# Mutating a nanobody against fatty acyl-CoA reductase

The target was fatty acyl-CoA reductase.

Target sequence: MDLGRVQHFLQGTTILIIGATGFLAKVFLEKVLRVQPDIKKLYLLLRASNSDIASQRLQNEVIQTDLFRVLRDKWGKDFDSFISQKVVVVAGDISLENFGLENVNLQNEMLEEIDIIVNFAACTKFHER

Starting nanobody, numbered sequentially along the chain: QVQLQESGGGLVQAGGSLRLSCAASERLSSFALVGWFRQGPGKEREFAAAISISGGRTYYADSVKGRFTISRDNDKNTVYLQMNSLKPDDTAVYYCAANDADSGIIAVRLPIADYWGQGTQVTVSS

All structures and effects on binding described here were computed predictions, not laboratory measurements.

## Trial 1: R57A

With R57A in place, the binder was predicted to bind the target better. Its CDR2 Arg57 had rested against target Phe99 and Leu111, which alanine only grazed. Removing a long, charged side chain from that hydrophobic patch may have outweighed the lost packing. The mutant became the parent sequence.

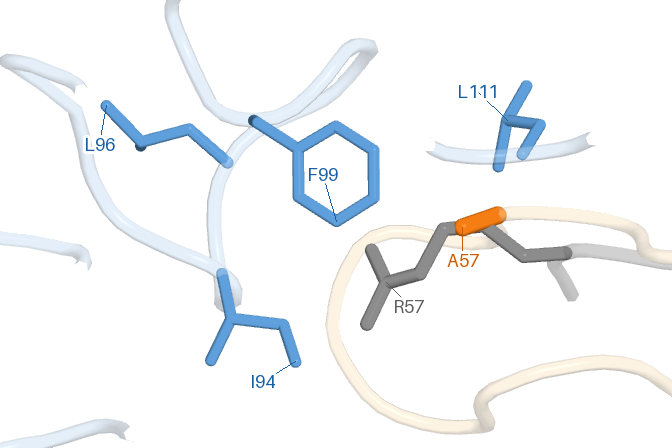
R57A beside target Ile94, Leu96, Phe99 and Leu111, with the old side chain gray, the new one orange and target residues blue. The close-ups each come from a single predicted structure, whose polar contacts are dashed; the description keeps to bonds found in a majority of the models.

## Trial 2: I112V

The model indicated that I112V left the interface about as strong as before. Neither isoleucine nor the smaller valine held a steady target contact from this CDR3 position, so there was apparently little to lose. The parent sequence stayed unchanged.

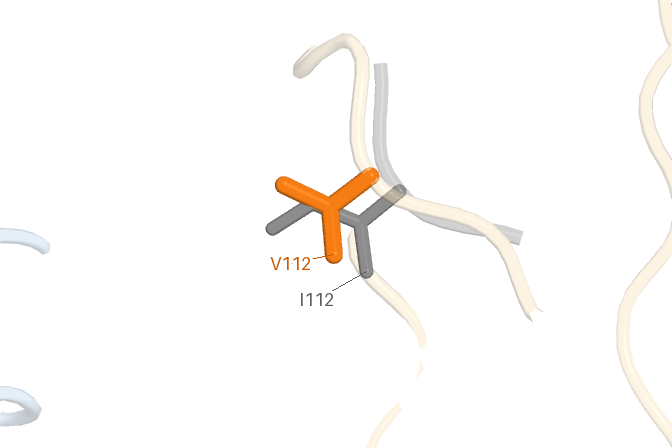
I112V, with no target residue near enough to draw.

## Trial 3: G55V

Predicted affinity was compromised by G55V. The binder's CDR2 Gly55 had skimmed the target loop from Ile94 to Glu97, and valine lost the touch on Ser95 without gaining a firmer hold. A branched side chain may have fitted poorly so close to the loop. Glycine was retained.

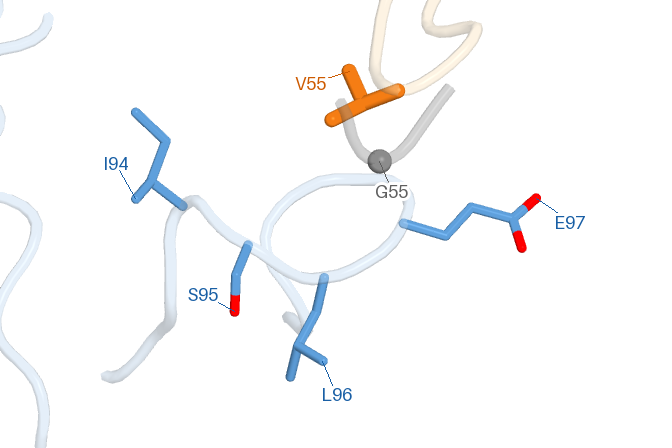
G55V beside target Ile94, Ser95, Leu96 and Glu97.

## Trial 4: G55R

The binder bearing G55R was predicted to engage the target far less tightly than the parent sequence. Arginine replaced glycine's light loop contacts with a hydrogen bond to the backbone of target Ile94. That bond presumably could not repay the cost of accommodating so much bulk and charge, and the mutation was dropped.

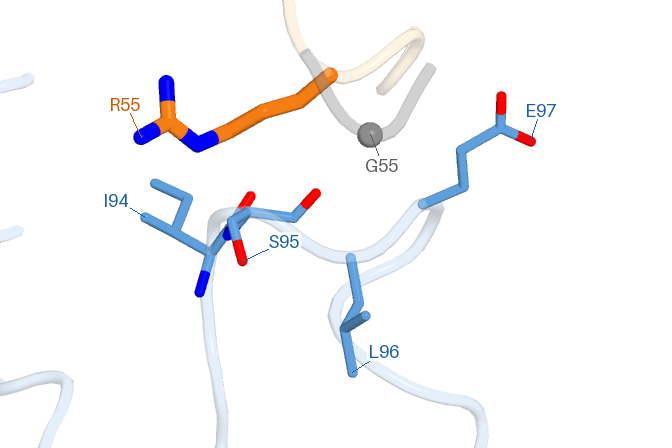
G55R with target residues Ile94 through Glu97.

## Trial 5: Y59W

The computed effect of Y59W on binding was negative. The binder's CDR2 Tyr59 had leaned on target Leu111. Tryptophan kept that contact, hydrogen-bonded to the same residue's backbone and reached target Ile117, while binder Gly55 gained a backbone bond to target Asn98.

However, binder Arg109 lost its backbone bond and packing with target Asp115, and binder Leu110 came away from target Ile116. The larger ring seemed to gain its contacts at CDR3's expense. Tyrosine stayed.

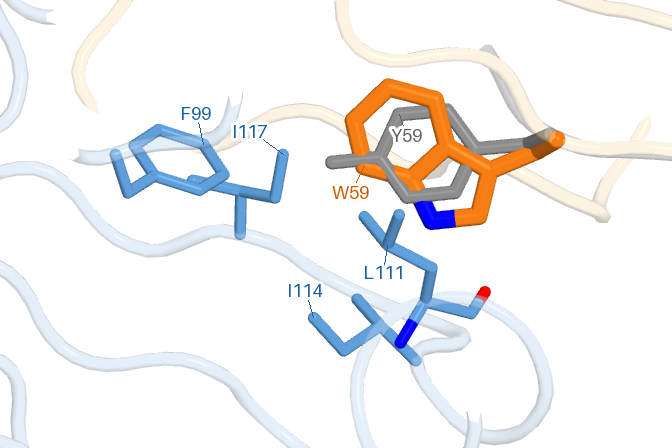
Y59W near target Phe99, Leu111, Ile114 and Ile117.

## Trial 6: R109H

With R109H, the binder was expected to bind far worse. Its CDR3 Arg109 had hydrogen-bonded to the backbone of target Leu111, Glu112 and Ile114, around the end of a helix, and paired backbone to backbone with Asp115.

Histidine bonded only to target Ile114 and Asp115, still resting against the latter, and binder Leu110 lost its contact with target Ile116. The short ring probably could not match arginine's reach and spread of hydrogen-bond donors. Arginine was kept.

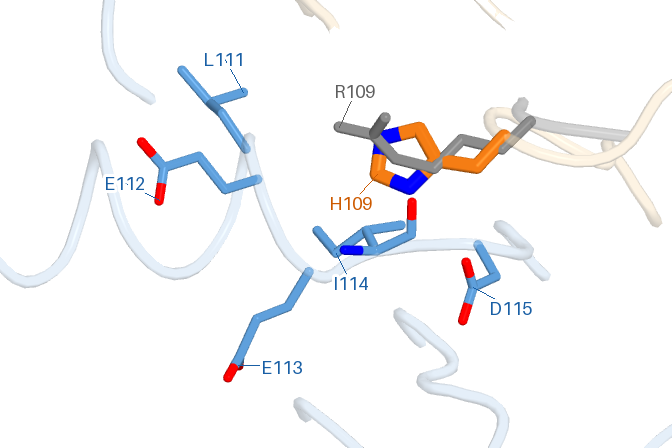
R109H beside target residues Leu111 through Asp115.

## Trial 7: R109V

In the model, R109V greatly weakened the interface. No reliable pose emerged, so valine's contacts could not be read. Its side chain had no means of replacing arginine's hydrogen bonds to the target backbone, a likely reason for the loss. The mutation was discarded.

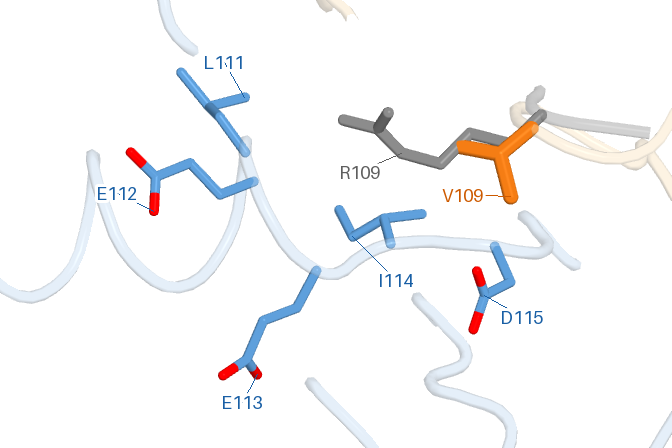
R109V with target residues Leu111 through Asp115.

## Trial 8: I105V

Predicted affinity was essentially unaltered by I105V. Both side chains sat against target Val118 from CDR3, suggesting that the smaller branched hydrophobe sufficed on this strand. The parent sequence kept isoleucine.

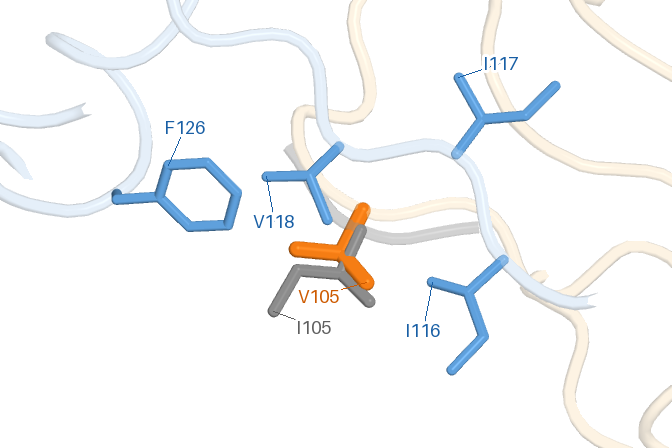
I105V near target Ile116, Ile117, Val118 and Phe126.

## Trial 9: D102E

The binder bearing D102E engaged the target about as tightly as the parent sequence in the prediction. Its CDR3 Asp102 had no consistent partner, and the longer glutamate merely brushed target Ala122 and Cys123. The mutation was not adopted.

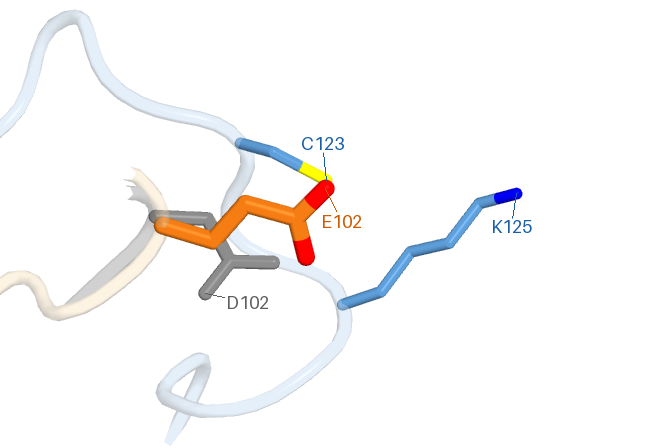
D102E near target Cys123 and Lys125.

## Trial 10: S54E

The modelled effect of S54E on binding was neutral. The binder's CDR2 Ser54 had lightly touched target Ile94 and Ser95, whereas glutamate settled against Ser95. That firmer contact brought no evident benefit, and serine remained.

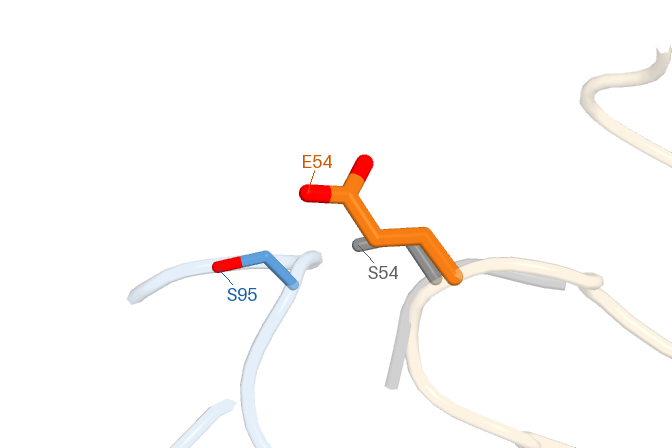
S54E beside target Ser95.

## Trial 11: G55F

With G55F in place, predicted binding was worse. Where glycine had only skimmed the loop, phenylalanine nestled against target Ile18, Ile94 and Phe99 and made a backbone hydrogen bond with Asn98. These apparently favorable contacts did not explain the result, although the binder's loop may have needed glycine's conformational freedom. The parent sequence stood.

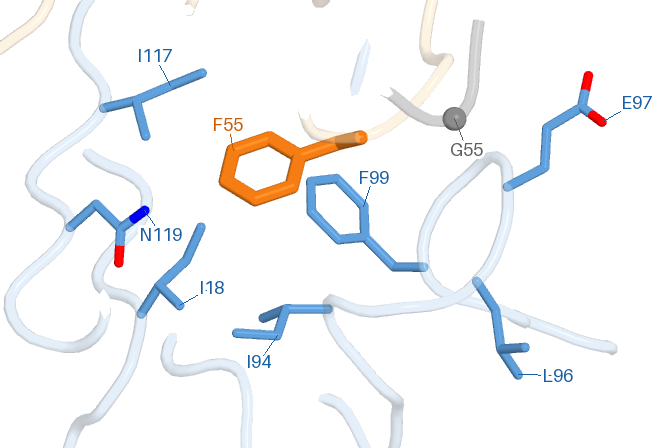
G55F among target Ile18, Ile94, Leu96, Glu97, Phe99, Ile117 and Asn119.

## Trial 12: S54I

According to the model, S54I left interface strength about the same. Like glutamate, isoleucine exchanged serine's glancing contacts for a closer fit against target Ser95. The position thus seemed indifferent to quite different chemistries, and serine was kept.

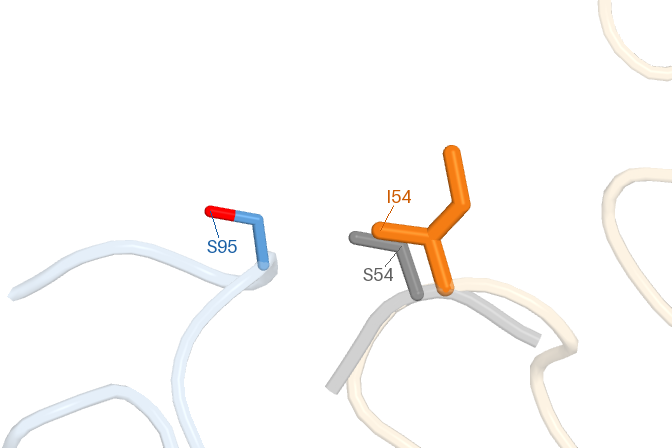
S54I beside target Ser95.

## Trial 13: G55M

Computed affinity fell with G55M. Methionine traded glycine's light loop contacts for packing against target Phe99, while binder Asp62 came close to the similarly charged target Glu112. Repulsion may have contributed, but the losses with valine, arginine, phenylalanine and methionine together pointed to a need for glycine's small size or flexibility. Glycine stayed.

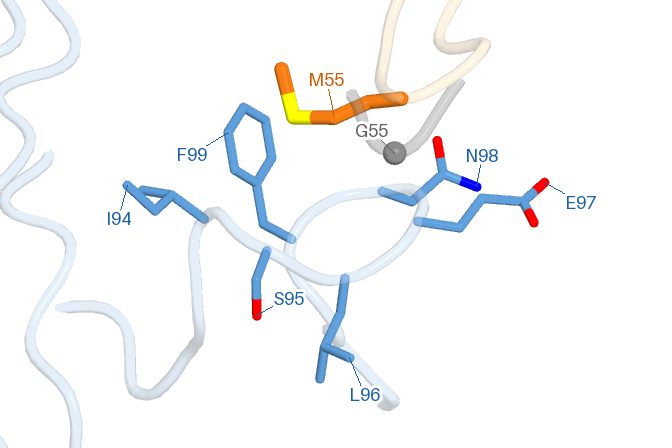
G55M beside target residues Ile94 through Phe99.

## Trial 14: Y59K

The binder bearing Y59K was predicted to hold the target far less tightly than the parent sequence. The pose shifted, and tyrosine's packing against target Leu111 gave way to hydrogen bonds from lysine to the backbone of target Leu111, Glu112 and Ile114.

Binder Arg109 lost its own bonds to target Leu111 and Ile114, though it gained a salt bridge with target Asp115. Lysine appeared to compete for the site that arginine had occupied, and it was not carried forward.

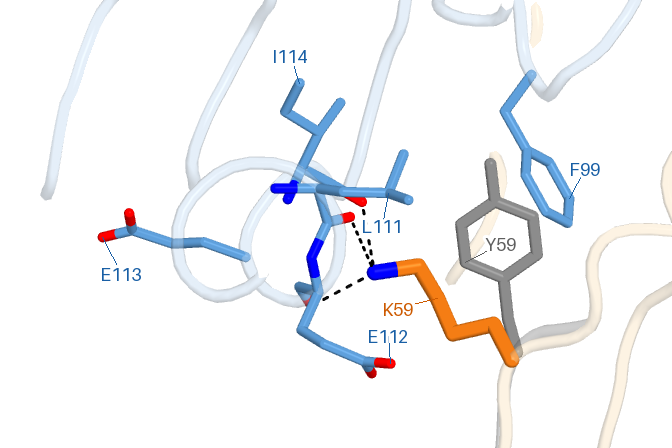
Y59K, with the old binder laid onto the new pose, near target Phe99 and Leu111 through Ile114.

## Trial 15: G104V

The predicted effect of G104V on binding was positive. The binder's CDR3 Gly104 had made a backbone hydrogen bond with target Asn119. Valine preserved it and added contact with target Phe120. A branched hydrophobe plausibly suited both the strand-like pairing and the neighboring aromatic ring. R57A/G104V became the parent sequence.

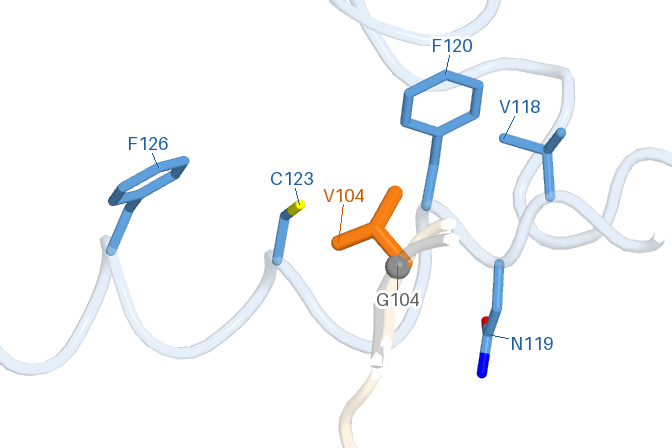
G104V near target Val118, Asn119, Phe120, Cys123 and Phe126.

## Trial 16: I112V

With I112V on the new parent sequence, the binder was expected to bind about equally well. Its Ile112 had grazed target Phe9, and valine made no lasting contact. So faint a touch apparently counted for little, and isoleucine was retained.

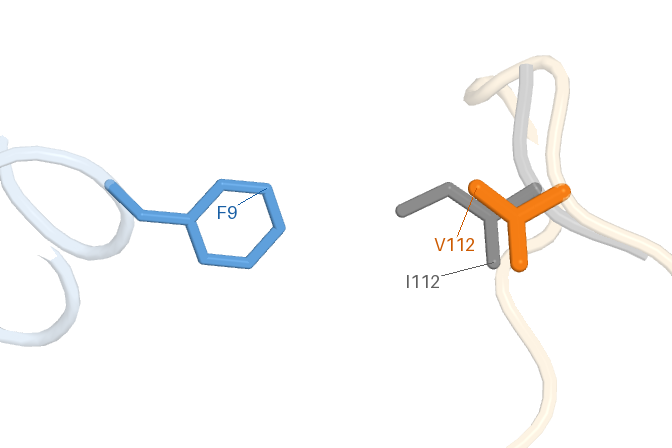
I112V near target Phe9.

## Trial 17: A107P

The model indicated that A107P strengthened the interface. The binder's CDR3 Ala107 had brushed target Asp115, and proline added only a light touch on Ile116. Nearby, however, binder Ile106 gained packing against target Ile117, as did binder Arg109 against target Glu112. Proline may have stiffened the loop in a shape that seated those neighbors better. The mutation joined the parent sequence.

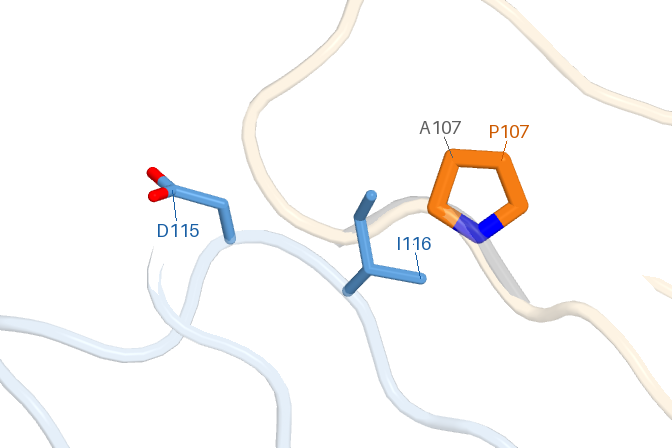
A107P beside target Asp115 and Ile116.

## Trial 18: T58N

Predicted affinity was about unchanged by T58N. Threonine and asparagine, both small and polar, made only marginal contact with target Leu111 from this CDR2 position. Threonine stayed.

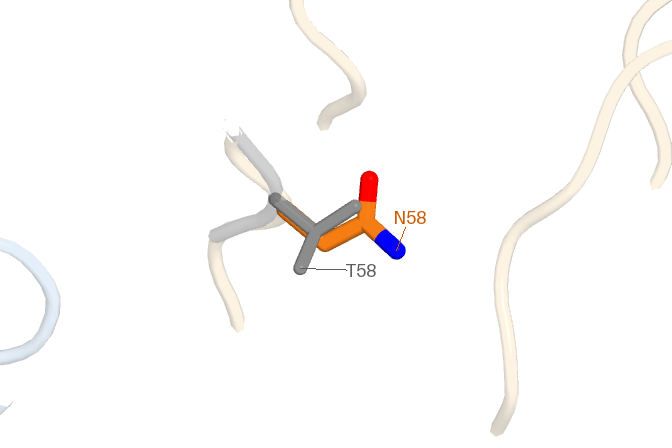
T58N, with no target residue close enough to show.

## The final design: R57A/G104V/A107P

The best design overall carried R57A/G104V/A107P. It was predicted to bind far better than the starting nanobody, and its interface was modelled with confidence.

Final sequence: QVQLQESGGGLVQAGGSLRLSCAASERLSSFALVGWFRQGPGKEREFAAAISISGGATYYADSVKGRFTISRDNDKNTVYLQMNSLKPDDTAVYYCAANDADSVIIPVRLPIADYWGQGTQVTVSS

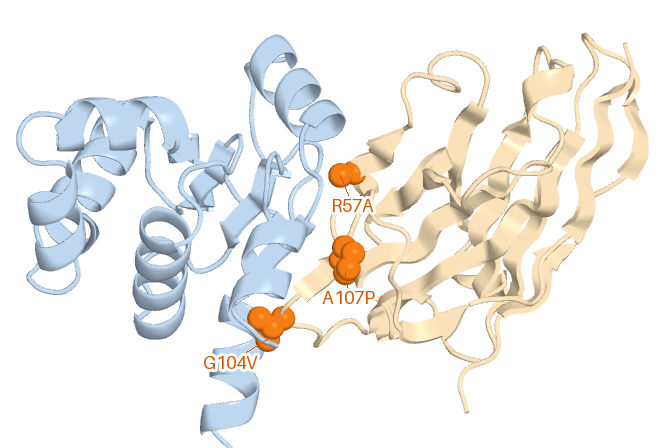
The whole final complex, with the target pale blue, the binder pale orange and the R57A/G104V/A107P side chains as orange spheres.

## What this target wanted from a binder

The predictions favored a CDR3 running along the target's backbone, with binder Val104, Ile106 and Val108 hydrogen-bonded to target Asn119, Ile117 and Asp115, respectively. Hydrophobic side chains accompanied that pairing: binder Val104 met target Phe120 and Cys123, isoleucine or valine at binder position 105 met target Val118, and binder Leu110 met target Phe9 and Ile116. Proline was preferred to alanine at binder position 107, perhaps for its rigidity.

Around the end of the target helix, the predictions favored binder Arg109 for its hydrogen bonds to the backbone, Tyr59 against target Leu111, and the small Ala57 beside the hydrophobic patch. Binder Lys65 formed a salt bridge with target Glu112, though no mutation tested its worth.

The substitutions tried at binder positions 54, 58, 102 and 112 made little predicted difference. The changes to avoid were replacing binder Gly55, shortening Arg109, and putting tryptophan or lysine in place of Tyr59. Several of these made new contacts and still lowered predicted affinity, so an added contact had to be weighed against what it disturbed.